Reading a minibinder's interface with signal peptidase I

The target is signal peptidase I from Actinomycetes, a membrane enzyme that cuts signal peptides from exported proteins. The sequence used may be just one domain of it. The site runs along a largely nonpolar helix and onto neighbouring strands and loops, with several arginines nearby.

Target sequence: MTVARVAGALLATSIAAGWWLHRRFVVVTVLGESMVPTFAHGDRVLVRRVRLARARAGDVVVAAWGVPEPGGPFPRTIEKPTPGRPSTLAPWMVKRLVAGPGDAVPEVVRPTVPDREVPPGRFLLLGDNVAASADSRVRGYAHAEYLLGVVVSRLPR

Starting binder, 89 residues: NSDKEEDLEIFIIFLQIHAKLKAEIVYAFGHGKISEEEYKILKKLLKFWKKGIILLFKLVFGDDFADEYFKALGLDDDDDDDDDDDDDD

Folding the sequences together gives this model.
Amino acid sequence: MTVARVAGALLATSIAAGWWLHRRFVVVTVLGESMVPTFAHGDRVLVRRVRLARARAGDVVVAAWGVPEPGGPFPRTIEKPTPGRPSTLAPWMVKRLVAGPGDAVPEVVRPTVPDREVPPGRFLLLGDNVAASADSRVRGYAHAEYLLGVVVSRLPR
Amino acid sequence: NSDKEEDLEIFIIFLQIHAKLKAEIVYAFGHGKISEEEYKILKKLLKFWKKGIILLFKLVFGDDFADEYFKALGLDDDDDDDDDDDDDD
């Protein structure tokens, strides 16, 4: 019957869309001042889960510094970035990806890493608020396996 | 394909499903397969569903990109399809 078929199609499509959104995206709350004025503390952002190969210089990303126990711990649940384990997980952070594999190492990071160009599987992060950001200037490379994704939009409050 | 293009393809599929279902209810109503009351209910349901898809699109891509994208596709004209249909009593 036409009515049942149309209602069923809308329901099925809505379920598929919801499932896709849950697998593809995560909502993250920005903590701290390192991305001021781009993002303020408490801003909620939508993050597309992507691999490093899909991120570009200039993107704002969510990542961890990748200094966990051997075997690289991952968050158990990605509803928001919080430290899950004091000894095994670095906090999630929101920073600007300024250089990825093959890109020249920015001058401000040059003293911290040995390379002229970013090696495979590595990327460099800077906070937009220089005075409030502990980033690749002191930490060097972030690691591709601890990249959550790219910020795609700011959510309404 | 970039991740943005992949997401865009999925939204295009959602909009195509909407267009197909809208055409189907118009056909069913014109051929007496559904009542006028059923048609009006389904038309409103499709309208709200499409608005939900457009809202999600804006959430993922931002209002500026979405406005430019829908203008390029002519979907900005489709925002008022129900108003045009209501004029033809």

Every structure here, and every gain, loss or tie in binding, is computed rather than measured.

The binder lays two helices against the target's helix, from around Val3 to Arg24. A script chooses the changes, and each design is built on and compared with the running best, which at first is the starting binder.

Design 1. If we introduce S2E and I10T, does binding go down?

Prediction: No, it goes up. Binder Ser2 only grazes target Arg54, whereas the longer, negatively charged Glu2 forms a salt bridge with it. In the first helix, Thr10 rests against target Trp20 as Ile10 does, and binder Val60 gains contact with target Leu46. The charge pair may help, but the two changes are not tested separately. Both enter the running best.

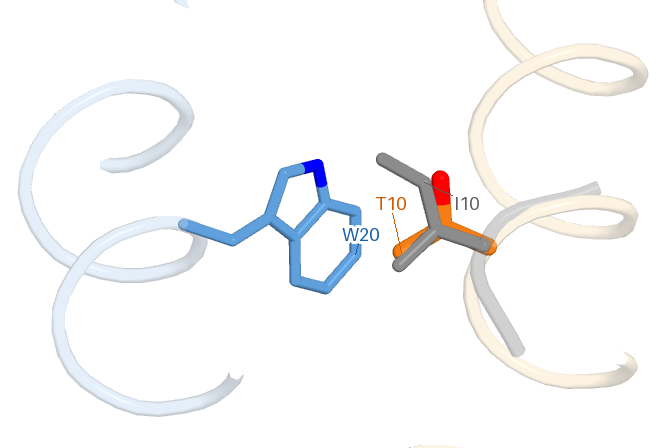
I10T beside target Trp20, with the old side chain in gray, the new one in orange and the target's residues in blue. In every panel, a dashed line is a polar contact in that particular model; the text counts only contacts that most of the models share.

Design 2. How does binding shift, if at all, with K4R and L56P?

Prediction: It shifts upward. Binder position 4 stays positive and only brushes target Arg48. In the second helix, Pro56 keeps the contact that Leu56 makes with target Leu21. Elsewhere, binder Phe11 gains target Leu21 and binder Phe14 trades target Thr13 for Ala16, while binder Ala28 and Leu45 lose their packing. Proline constrains the backbone and may reseat the helices, though the contacts give no clear cause. Both changes carry forward.

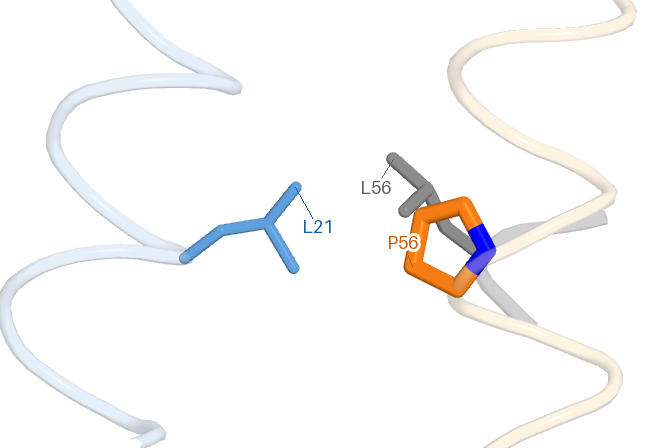
L56P beside target Leu21.

Design 3. Tighter or looser binding after K33E and L45M?

Prediction: Neither, really. In the binder's loop, Lys33 has no lasting contact and Glu33 just skims target Thr2. Binder Leu45 hardly reaches target Leu10, while the longer, flexible Met45 packs against both Ala7 and Leu10. That extra contact brings no net gain in this pairing, so the running best stands.

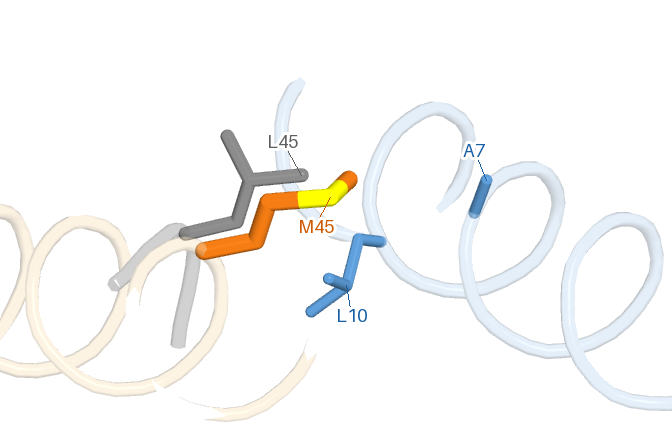
L45M with target Ala7 and Leu10.

Design 4. If we introduce F11Y and E24Q, does binding go down?

Prediction: Yes, it drops sharply. Binder Phe11 sits against target Trp20 and Leu21, but Tyr11 holds on to neither, perhaps because its hydroxyl is poorly suited to that nonpolar patch. Neutral Gln24 also gives up the salt bridge between binder Glu24 and target Arg5. Either loss could contribute, and neither change is kept.

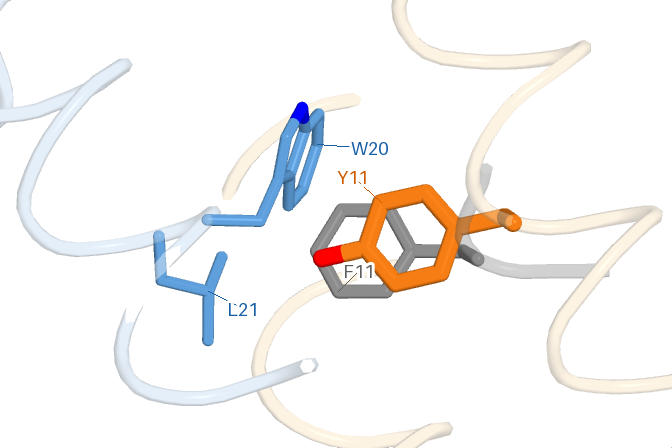
F11Y with target Trp20 and Leu21.

Design 5. What happens to binding in the variant with D7A and L59M?

Prediction: It shifts far downward, and the binder can no longer be placed reliably. In the running best, binder Asp7 lies against target Trp20 and forms salt bridges with Arg24 and Arg48, which alanine cannot do. Binder Leu59 touches target Leu155 and makes a backbone hydrogen bond to Ser153. Methionine is still nonpolar, so the lost charge seems the likelier cause. Both changes are dropped.

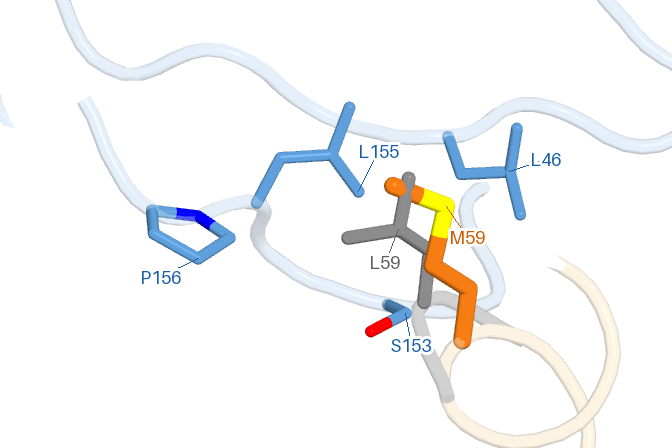
L59M with target Leu46, Ser153, Leu155 and Pro156.

Design 6. Tighter or looser after L45M and W49V?

Prediction: Tighter. Binder Met45 again reaches target Ala7 and Leu10. Binder Val49 keeps the packing of Trp49 against target Leu10 and Thr13, though not its hydrogen bond to Ser14. Nearby, binder Leu42 moves from target Val6 to Ala7 and binder Ile34 from target Thr2 to Val3, while the Glu2 salt bridge disappears. Since L45M brings no gain in design 3, the smaller Val49 may be what lets the helices settle, alone or together with Met45. Both changes join the running best.

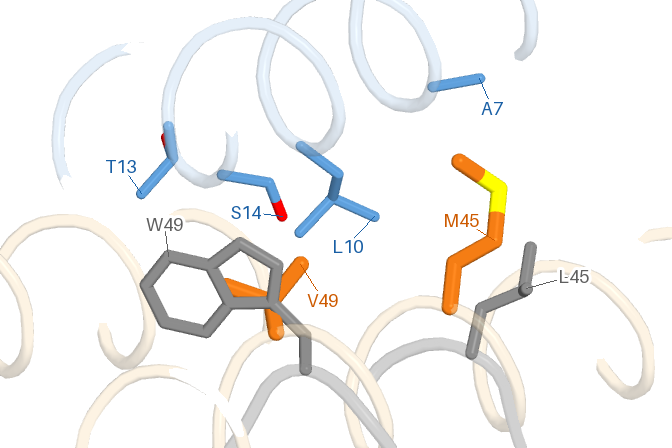
W49V and L45M with target Ala7, Leu10, Thr13 and Ser14.

Design 7. If we introduce D7P and E38K, does binding go down?

Prediction: Yes, steeply, and no trustworthy binding arrangement emerges. Proline removes the charge that binder Asp7 offers target Arg24 and Arg48, and it can distort a helix. Lys38 reverses the charge of binder Glu38, which packs against target Val3 in the running best. Their effects cannot be separated, and both are discarded.

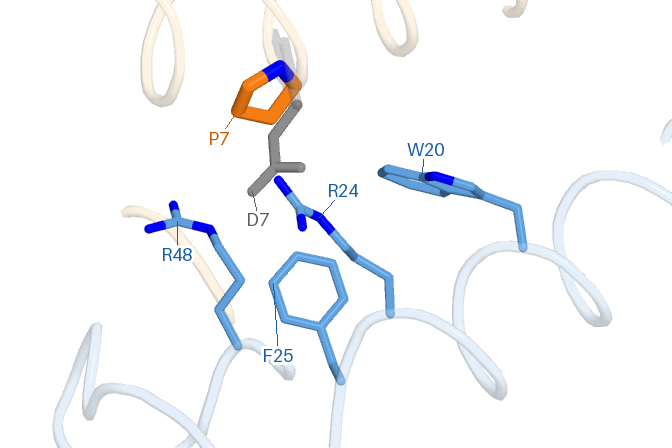
D7P, laid onto the earlier design's pose, with target Trp20, Arg24, Phe25 and Arg48.

Design 8. Which way does binding shift, if at all, with D7W and E24A?

Prediction: It shifts strongly downward, leaving the binder's position uncertain. Tryptophan at binder position 7 could in principle stack against target Trp20 or an arginine, but it is bulky and cannot replace the salt bridges of aspartate. Ala24 likewise has no charge to offer target Arg5. The running best is unchanged.

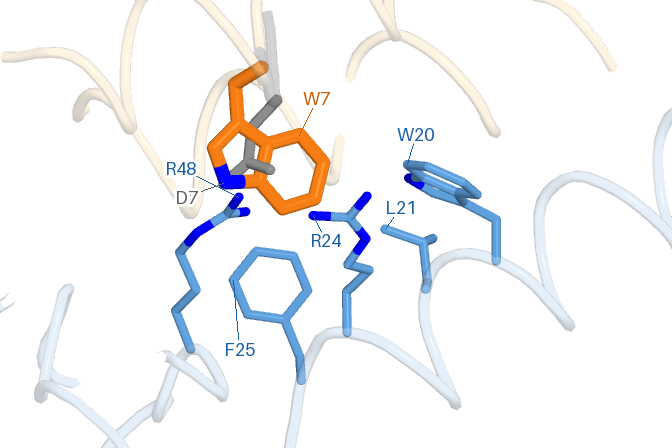
D7W with target Trp20, Leu21, Arg24, Phe25 and Arg48.

Design 9. Tighter or looser after N1F and D7Y?

Prediction: Much looser, again without a dependable model of the complex. Asn1, at the binder's tip, only grazes target Arg48, so phenylalanine has little contact to disrupt there. Tyr7 replaces the acid that pairs with target Arg24 and Arg48, which makes it the stronger suspect. Neither change carries forward.

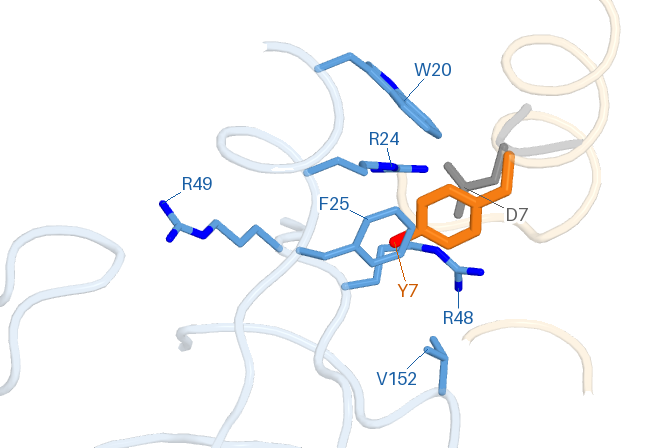
D7Y, laid onto the earlier design's pose, with target Trp20, Arg24, Phe25, Arg48, Arg49 and Val152.

Design 10. If we introduce T10V and I25V, does binding go down?

Prediction: No, it holds steady. Binder Val10 is close to threonine in shape and still rests against target Trp20, so the hydroxyl appears dispensable. Binder Val25, a carbon shorter than isoleucine, largely loses touch with target Val6, but binder Leu42 picks that residue up. The Glu2 salt bridge returns, while binder Val49 loses target Thr13 and binder Val60 loses target Leu46. These exchanges may cancel out, and the running best stays.

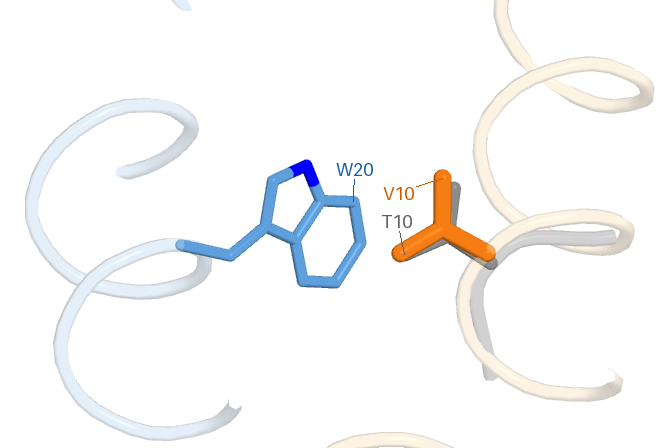
T10V beside target Trp20.

Design 11. How does binding respond to E38Y and V49G?

Prediction: It shifts downward. Binder Tyr38 packs against target Val3 just as Glu38 does. Gly49 has no side chain, so it gives up the packing of Val49 against target Leu10 and Thr13 and only brushes Ser14. The salt bridges from binder Glu6 to target Arg24 and from binder Glu24 to target Arg5 also go. Glycine probably leaves a gap and loosens the helix, although Tyr38 may share the cost. Both are set aside.

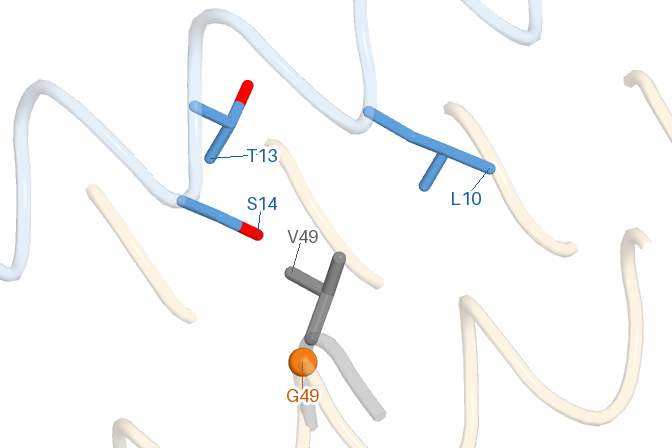
V49G with target Leu10, Thr13 and Ser14.

Design 12. Tighter or looser after F14S and V60A?

Prediction: Far looser, with no reliable placement of the binder. In the running best, binder Phe14 covers target Ala16, Ala17 and Trp20, and binder Val60 packs against target Phe25 and Leu46. Serine and alanine are much smaller, so the likely cause is lost nonpolar packing from one or both binder helices. Neither change is kept.

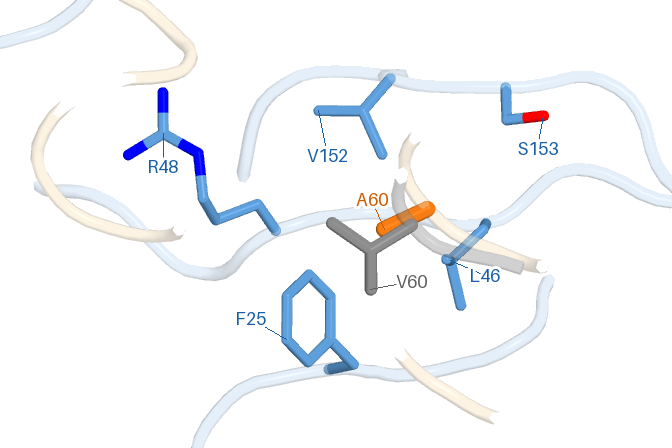
V60A with target Phe25, Leu46, Arg48, Val152 and Ser153.

Design 13. If we introduce T10V and L21I, does binding go down?

Prediction: No, it stays about level. Binder Val10 keeps its contact with target Trp20, and binder Ile21 meets target Ala9 and Leu10 as Leu21 does. Both swaps preserve size, which may explain the tolerance. Binder Glu2 regains target Arg54 and binder Leu42 regains target Val6, without a net benefit. The running best stands.

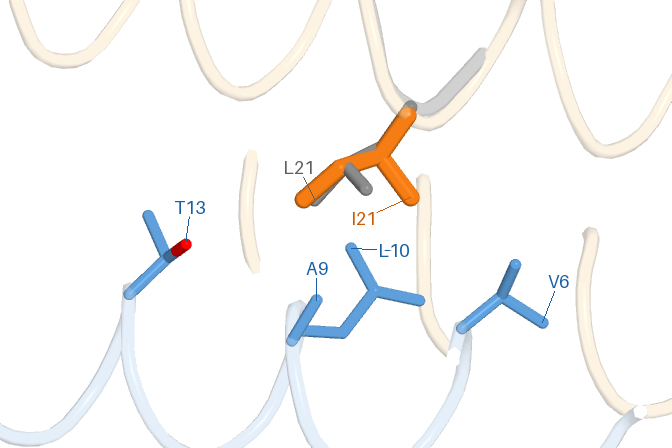
L21I with target Val6, Ala9, Leu10 and Thr13.

Design 14. Does binding shift with E24S and I25T?

Prediction: It doesn't shift appreciably. Binder Ser24 loses the salt bridge to target Arg5, and the smaller, polar Thr25 only skims target Val6, where Ile25 packs. Binder Leu42 again takes up Val6, while binder Val49 loses target Thr13. The Glu24 salt bridge thus looks optional, which points to F11Y in design 4 and D7W in design 8 as the more damaging changes. The running best stays.

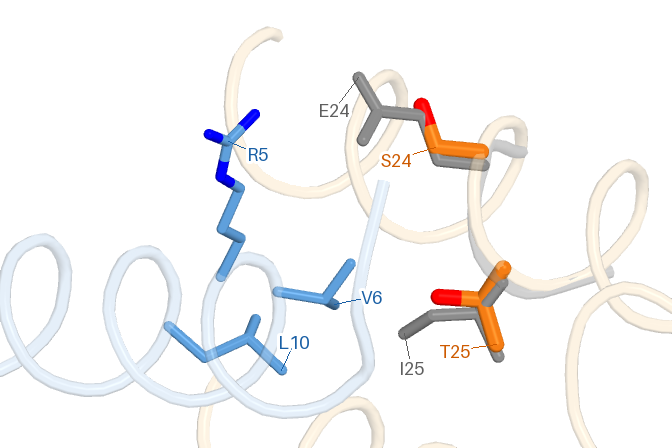
I25T and E24S with target Arg5, Val6 and Leu10.

Design 15. Tighter or looser after D3K and D7Y?

Prediction: Looser by a wide margin, and the complex cannot be modelled with confidence. Binder Asp3 forms salt bridges with target Arg24 and Arg54, packs against Arg48 and Arg54, and makes a backbone hydrogen bond to Arg24. Lys3 brings a positive charge to those arginines while Tyr7 removes the neighbouring acid. Repulsion is plausible, but design 9 also carries D7Y and falls heavily, so the share due to D3K is unknown. Both are dropped.

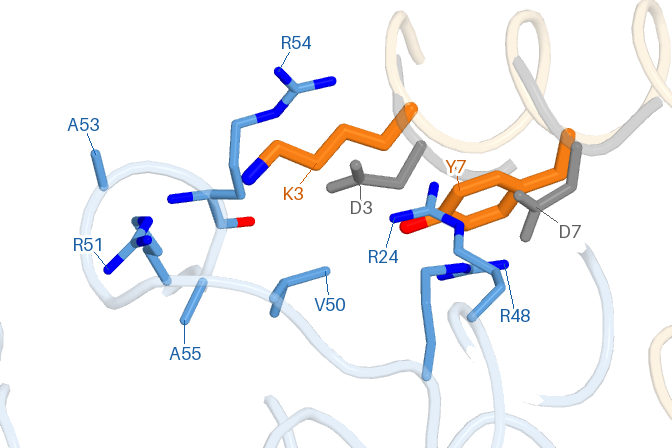
D7Y and D3K, laid onto the earlier design's pose, with target Arg24, Arg48, Val50, Arg51, Ala53, Arg54 and Ala55.

The best design overall is design 6, which carries S2E, K4R, I10T, L45M, W49V and L56P. It is predicted to bind far better than the starting binder, and its interface is modelled with confidence.

Final binder: NEDREEDLETFIIFLQIHAKLKAEIVYAFGHGKISEEEYKILKKMLKFVKKGIILPFKLVFGDDFADEYFKALGLDDDDDDDDDDDDDD

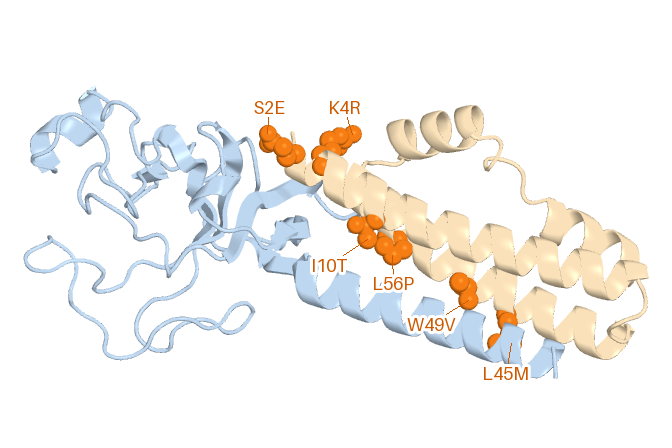
The whole final complex, with the target in pale blue, the binder in pale orange and the side chains that differ from the start as orange spheres.

What does this target want from a binder? The predictions favor acidic side chains at binder positions 3, 6 and 7, facing target Arg24, Arg48 and Arg54. The case is strongest for Asp7, since every design replacing it falls sharply, though always with a second change present.

They also favor nonpolar packing along the target's helix and onto its strands: binder Phe11 and Phe14 around target Trp20, leucine or isoleucine at binder position 21 against target Ala9 and Leu10, and binder Val60 against target Phe25 and Leu46. Binder Met45 with the compact Val49 suits the surface around target Leu10. The best design also holds Pro56 against target Leu21, though its own contribution is untested. Binder positions 10, 24 and 25 appear more forgiving.

The predictions argue against removing or reversing charge at the arginine cluster, adding a hydroxyl to binder Phe11, shrinking binder Phe14 and Val60 together, or cutting binder position 49 down to glycine.